# Antibody mutations against an AlpA family transcriptional regulator

The target is an AlpA family transcriptional regulator from the Rhizobium/Agrobacterium group.

Target sequence: MIFNDPVGFYTAREVCRITTLSRRSLYRYLDKGRFPYPVEFSKRRKVWWIPDVHQWIRDQLGKPRR

Starting antibody Fv, with heavy chain (HC) and light chain (LC) each numbered sequentially: VH: QVQLVQSGPEVKKPGASVKVSCKASGYTLTNSVISWVRQAPGQGLEWLGWIVFDYGTTNYAQKFQGRVTMTTDTSTSTASMELRSLRSDDTAVYYCARIIVFEAETPIPEETIALDPWGQGTLVTVSS VL: DIQMTQSPVSLSASVGDRVTITCRASQSISKYLNWYQQKPGRAPKLLIYYASNLHTGGPSRFSGRGSETEFSLTISSLQPEDFATYYCQQVNSPRLTFGQGTKLEIK

Every structure and outcome here is a computer model's prediction, and none comes from an experiment.

## Design 1

Q: What do LC Y32G, Y50F and L96R do to the starting design?

A: They are strongly disfavored by the calculation. Originally, LC Y32 rests against target P51, LC L96 lies against target W49, and LC Y50 only grazes target R58. The mutant has no reliable pose. Removing a ring and putting a charge into a nonpolar contact are both plausible causes. The starting design stays.

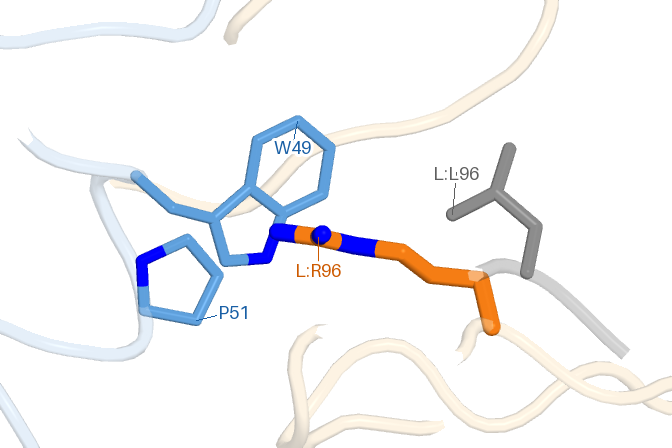
LC L96R, overlaid on the earlier pose near target W49 and P51, with the old side chain gray, the new one orange and target residues blue. Dashes in these pictures mark polar contacts in a single prediction; the text follows the consensus of the predictions, so the two can differ.

## Design 2

Q: What happens with HC E111P alone, in CDR-H3?

A: It is predicted to strengthen binding greatly. The glutamate makes a backbone hydrogen bond to target H54, whereas proline nestles against both I50 and H54 on the target helix. Its compact ring probably suits this surface and may also stiffen the long loop. This becomes the best design so far.

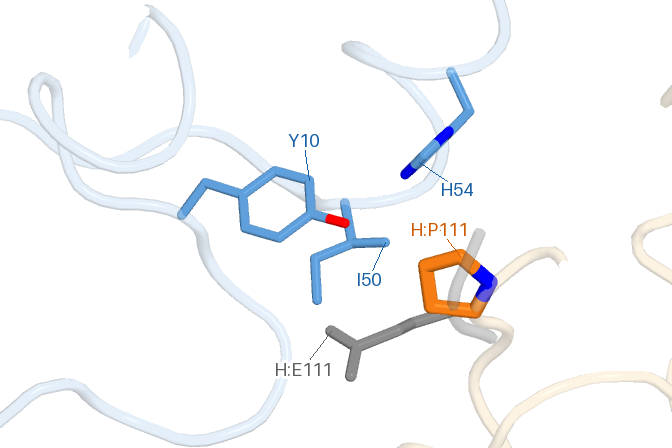
HC E111P with target Y10, I50 and H54.

## Design 3

Q: How does the best design so far respond to HC D54N, HC E110D and LC Y32R?

A: The calculation strongly disfavors the trio. HC 54 has no consistent target contact either way. HC D110 keeps the salt bridge to target R58 but no longer leans on target H54. LC R32 still meets target P51 and adds a hydrogen bond to target Q55. HC P109 gains a backbone hydrogen bond to target H54, while LC S30 loses its bond to target R58. The new polar contacts apparently cannot replace the original fit, and the mutations are dropped.

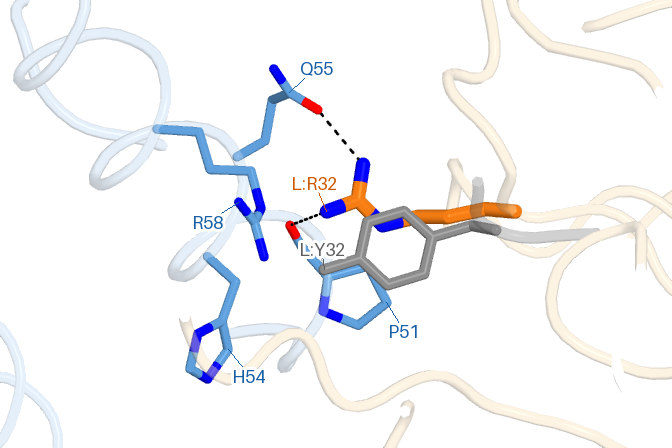
LC Y32R with target P51, H54, Q55 and R58.

## Design 4

Q: What follows from HC V33E, HC E110S and LC Y50I?

A: A large loss of binding is predicted, and the model cannot place the antibody with confidence. HC V33, in CDR-H1, had touched target F9, a ring that offers glutamate little. Serine at HC 110 cannot form the salt bridge to target R58. LC Y50 had no lasting contact to lose. The first two mutations are the likelier causes, and none is kept.

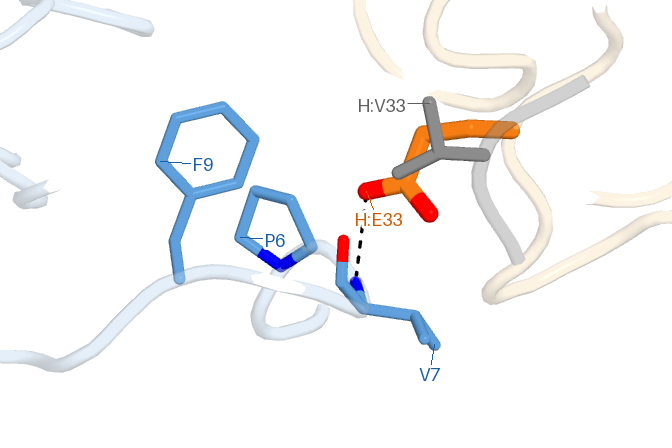
HC V33E with target P6, V7 and F9.

## Design 5

Q: What about HC V33T with LC L96F?

A: The pair is predicted to destabilize the complex severely. HC T33 trades valine's contact with target F9 for a hydrogen bond to the backbone of target V7. LC F96 touches target W49, as leucine did. Elsewhere, HC V52, I99 and V101 lose their contacts with target P6, W49 and V7, respectively, suggesting a looser nonpolar fit. Both mutations are discarded.

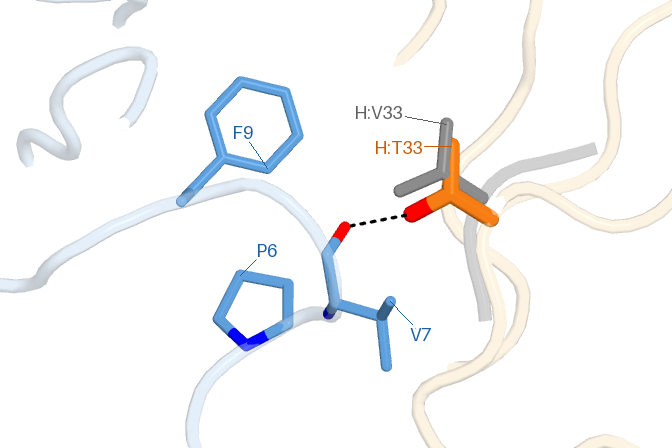
HC V33T with target P6, V7 and F9.

## Design 6

Q: What does LC L96F do by itself?

A: It is predicted to impair binding sharply. Leucine at this CDR-L3 position sits against target W49, but with phenylalanine no dependable pose emerges. The larger, rigid ring may not fit well beside the tryptophan. This mutation alone could therefore account for the result of design 5. Leucine stays.

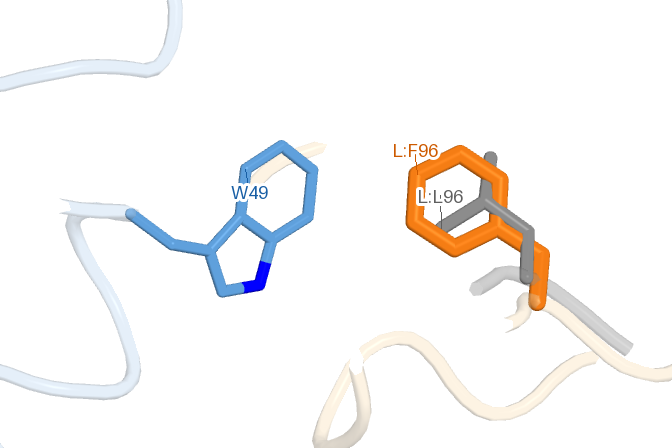
LC L96F, overlaid on the earlier pose beside target W49.

## Design 7

Q: And if LC L96F is combined with HC T57V, in CDR-H2?

A: This combination is heavily disfavored by the calculation. HC 57 still touches target F41 and LC 96 still touches target W49, but the antibody shifts. HC I99 comes away from target W49, and LC S30 loses its hydrogen bond to target R58. Since LC L96F is enough to cause a large setback, this says little about HC T57V. Neither is carried forward.

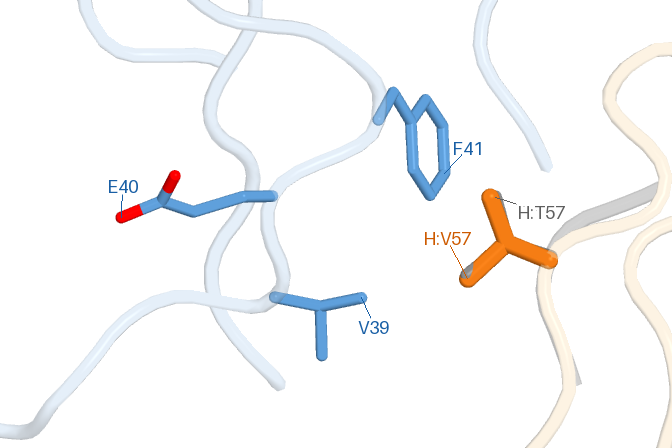
HC T57V with target V39, E40 and F41.

## Design 8

Q: How does the single mutation LC Y32D, in CDR-L1, fare?

A: Binding is predicted to weaken drastically, with no trustworthy pose. Tyrosine offers target P51 a broad aromatic face, a common partner for a proline ring. Short, charged aspartate cannot supply that surface, which probably explains the loss. Tyrosine is retained.

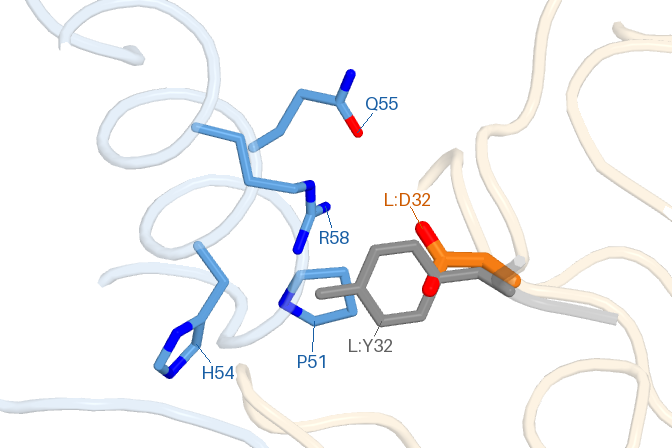
LC Y32D, overlaid on the earlier pose near target P51, H54, Q55 and R58.

## Design 9

Q: What is the effect of HC D54Q, LC Y32I and LC L96Y?

A: The complex is predicted to be far less stable, and its arrangement is uncertain. HC D54 had no regular target partner. The LC mutations remove the ring beside target P51 and introduce one beside target W49. Both echo earlier setbacks, though their effects cannot be separated here. The best design so far is unchanged.

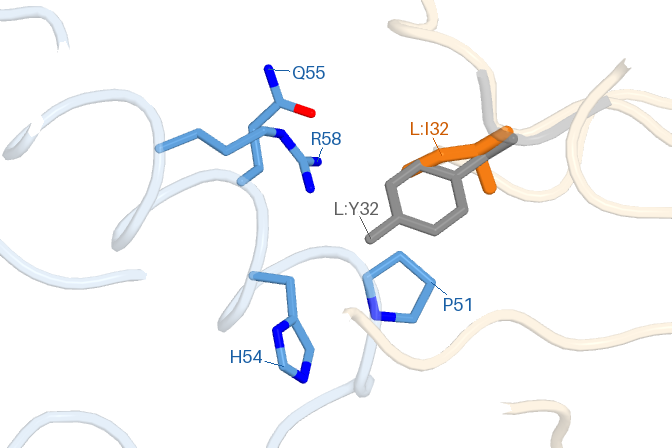
LC Y32I, overlaid on the earlier pose near target P51, H54, Q55 and R58.

## Design 10

Q: What comes of HC I99V, LC P94D and LC L96I?

A: They are predicted to impair binding severely, leaving no credible pose. All three original residues touch target W49. Valine shortens one side chain, aspartate adds a charge, and isoleucine branches closer to the backbone than leucine. Together they may spoil the pocket around the tryptophan. All are set aside.

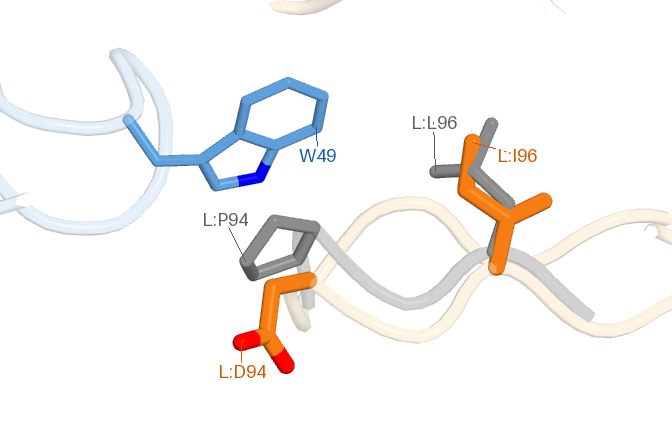
LC P94D and L96I, overlaid on the earlier pose beside target W49.

## Design 11

Q: What do HC I99L and T112S, both in CDR-H3, change?

A: The pair is predicted to improve binding. HC L99 keeps isoleucine's contact with target W49 and also reaches target V7. HC 112 makes no persistent contact before or after, and the hydrogen bond from LC S30 to target R58 disappears. Leucine's shape may fit the nonpolar surface better, although serine could act through the loop's conformation. Both mutations enter the best design so far.

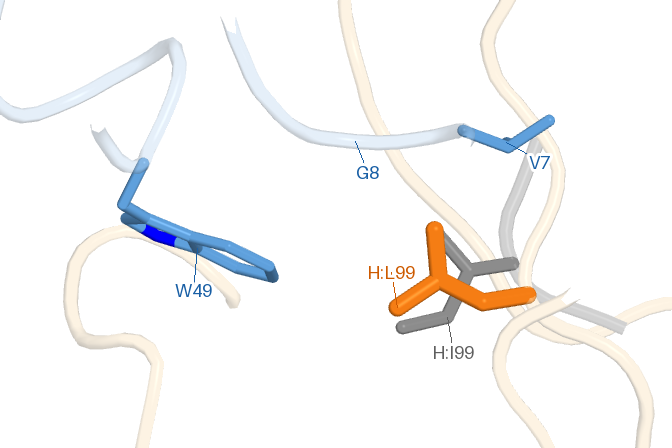
HC I99L with target V7, G8 and W49.

## Design 12

Q: What happens on adding HC T57V, HC V101Q and LC P94M?

A: The calculation favors this set. HC V57 keeps the contact with target F41, replacing threonine's hydroxyl with a methyl group. HC Q101 exchanges valine's contact with target V7 for a hydrogen bond to the backbone of target G8. LC M94 stays on target W49 and extends to target V39, while HC L99 loses touch with target V7.

A backbone hydrogen bond and wider nonpolar coverage of the target's strands could each help, but no mutation can be credited alone. This is now the best design so far.

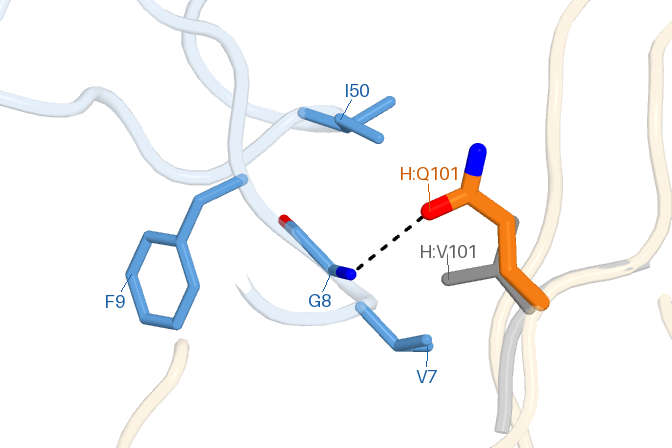
HC V101Q with target V7, G8, F9 and I50.

## Design 13

Q: What does HC N31F do in CDR-H1?

A: Predicted binding is essentially unchanged. Asparagine hydrogen-bonds to the backbone of target N4, while phenylalanine instead lies against target F3 and N4. Both keep the backbone-to-backbone hydrogen bond with target V7. The added surface may simply offset the lost polar contact. Asparagine stays.

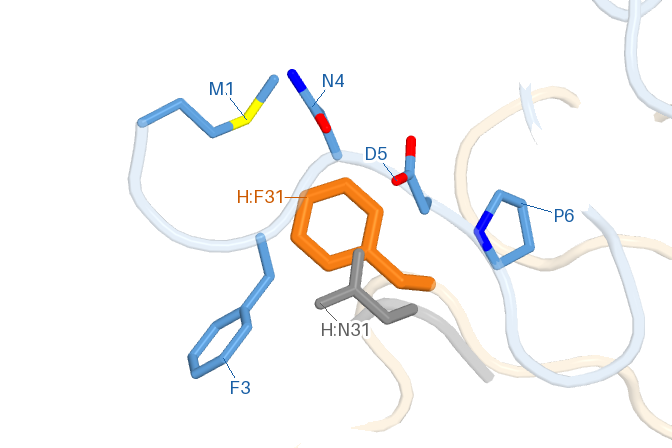
HC N31F with target M1, F3, N4, D5 and P6.

## Design 14

Q: How do HC E110H and LC M94L fare together?

A: They are predicted to destabilize the complex greatly, and no pose is well supported. HC E110 had touched target H54 and paired with target R58, but histidine lacks the negative charge for that salt bridge. Leucine may be too short to span target V39 and W49 as methionine does. Either could be responsible, and neither is kept.

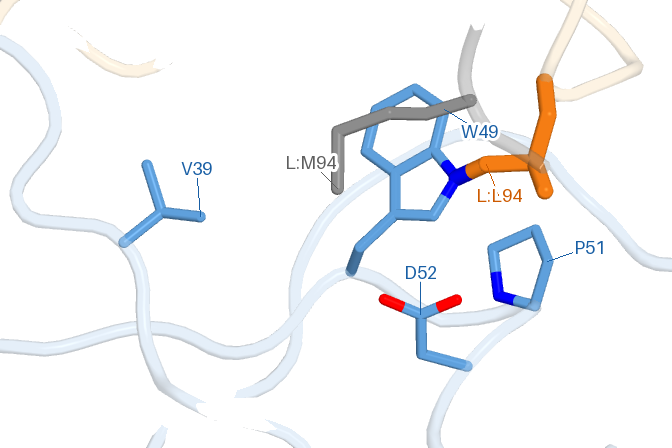
LC M94L with target V39, W49, P51 and D52.

## Design 15

Q: What results from LC V91L and S93N, both in CDR-L3?

A: These mutations are predicted to weaken binding. LC 91 keeps its backbone hydrogen bond to target W49 and now touches target P51. LC 93 goes from brushing target W49 to a backbone hydrogen bond with target D52. HC N31, HC Y55 and LC Y32 pick up contacts with target D5, P6 and H54, respectively.

However, LC N92 loses its backbone hydrogen bond to target W49. That bond may matter more than the additions, though the contacts do not settle it. The pair is dropped.

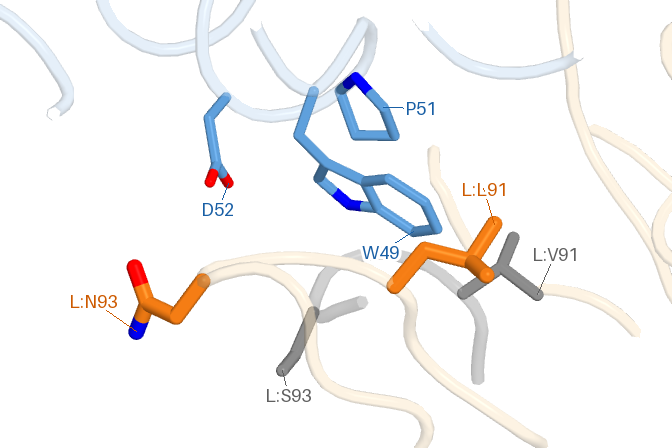
LC V91L and S93N with target W49, P51 and D52.

## Design 16

Q: What if LC V91L is paired with HC I113S, in CDR-H3?

A: The pair is disfavored by the calculation. HC I113 fits against target G8, W49 and P51, whereas serine only skims G8. LC L91 keeps its backbone bond and adds a nonpolar contact with target W49, and HC L99 regains target V7. Losing isoleucine's surface is a plausible cause, but LC V91L is shared with design 15 and may contribute. Neither is adopted.

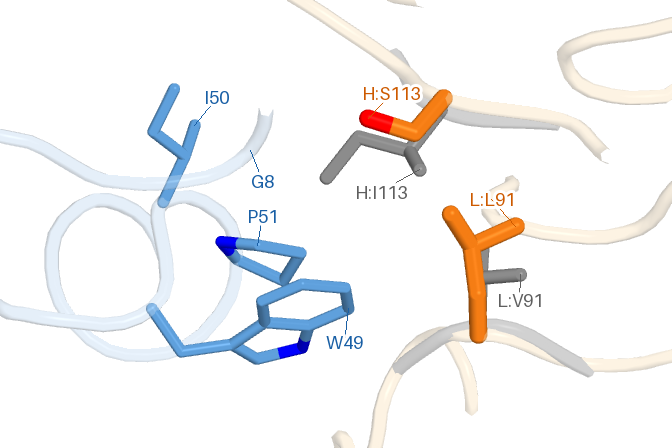
HC I113S and LC V91L with target G8, W49, I50 and P51.

## Design 17

Q: What is the outcome of HC E110W and I113W?

A: Much weaker binding is predicted. HC W110 still touches target H54 but forfeits the salt bridge to target R58. HC W113 adds target V7 and I50 to isoleucine's contacts, yet HC L99 loses target W49 and HC Q101 loses its hydrogen bond to target G8. The bulky ring may crowd its neighbors, compounding the loss of charge pairing. Both mutations are discarded.

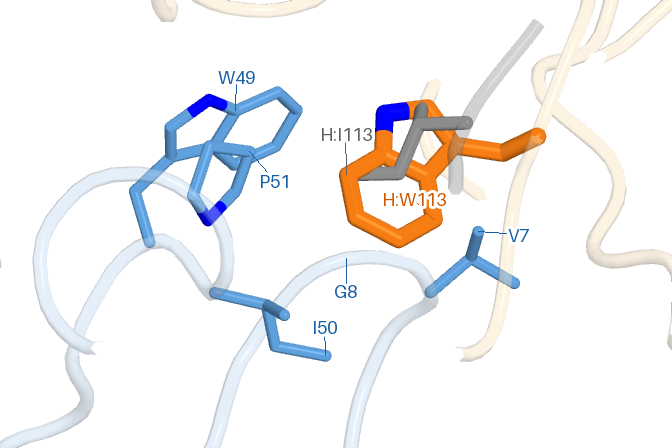
HC I113W with target V7, G8, W49, I50 and P51.

## What this target wants from a binder

The best design overall is design 12, which carries HC T57V, I99L, V101Q, E111P and T112S, plus LC P94M. It is predicted to bind much more strongly than the start, with a confidently modelled interface.

Final sequence: VH: QVQLVQSGPEVKKPGASVKVSCKASGYTLTNSVISWVRQAPGQGLEWLGWIVFDYGVTNYAQKFQGRVTMTTDTSTSTASMELRSLRSDDTAVYYCARLIQFEAETPIPEPSIALDPWGQGTLVTVSS VL: DIQMTQSPVSLSASVGDRVTITCRASQSISKYLNWYQQKPGRAPKLLIYYASNLHTGGPSRFSGRGSETEFSLTISSLQPEDFATYYCQQVNSMRLTFGQGTKLEIK

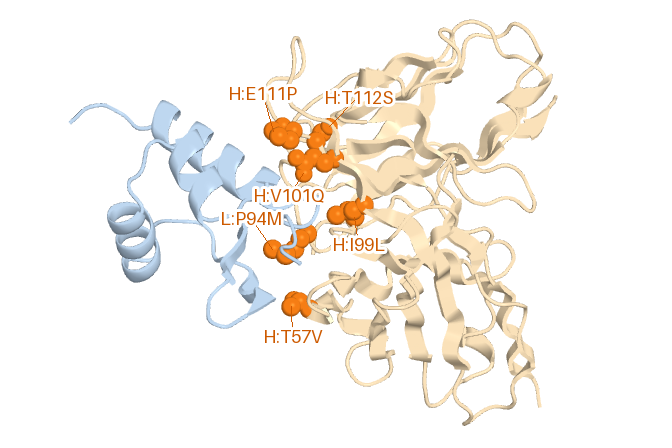
The final complex, with the target pale blue, the binder pale orange and side chains that differ from the start as orange spheres.

The predictions favor a close nonpolar fit around target W49: leucine at HC 99, isoleucine at HC 113 and methionine at LC 94, with backbone hydrogen bonds from LC V91 and N92. They also favor keeping LC L96, even though it is not among the final design's main contacts.

Along the target helix, they favor tyrosine at LC 32 against P51 and proline at HC 111 against I50 and H54, the only gain traced to a single mutation. Glutamate at HC 110 pairs with target R58. Every design replacing it is strongly disfavored, although each carries other mutations.

Elsewhere, the favored design covers target F9 and F41 with the aromatic and aliphatic side chains of HC W50, V52, Y55 and V57, and HC Y55 hydrogen-bonds to target R45. HC N31 and Q101 bond to the backbone of the target's N-terminal loop, though HC 31 also tolerates phenylalanine.

The clearest mutations to avoid are LC L96F and LC Y32D, each strongly disfavored alone. The combined mutations also caution against new charges beside target W49 or F9, and against much smaller or larger residues at HC 113. Extra contacts offer no predicted benefit in several designs that give up existing ones to make them.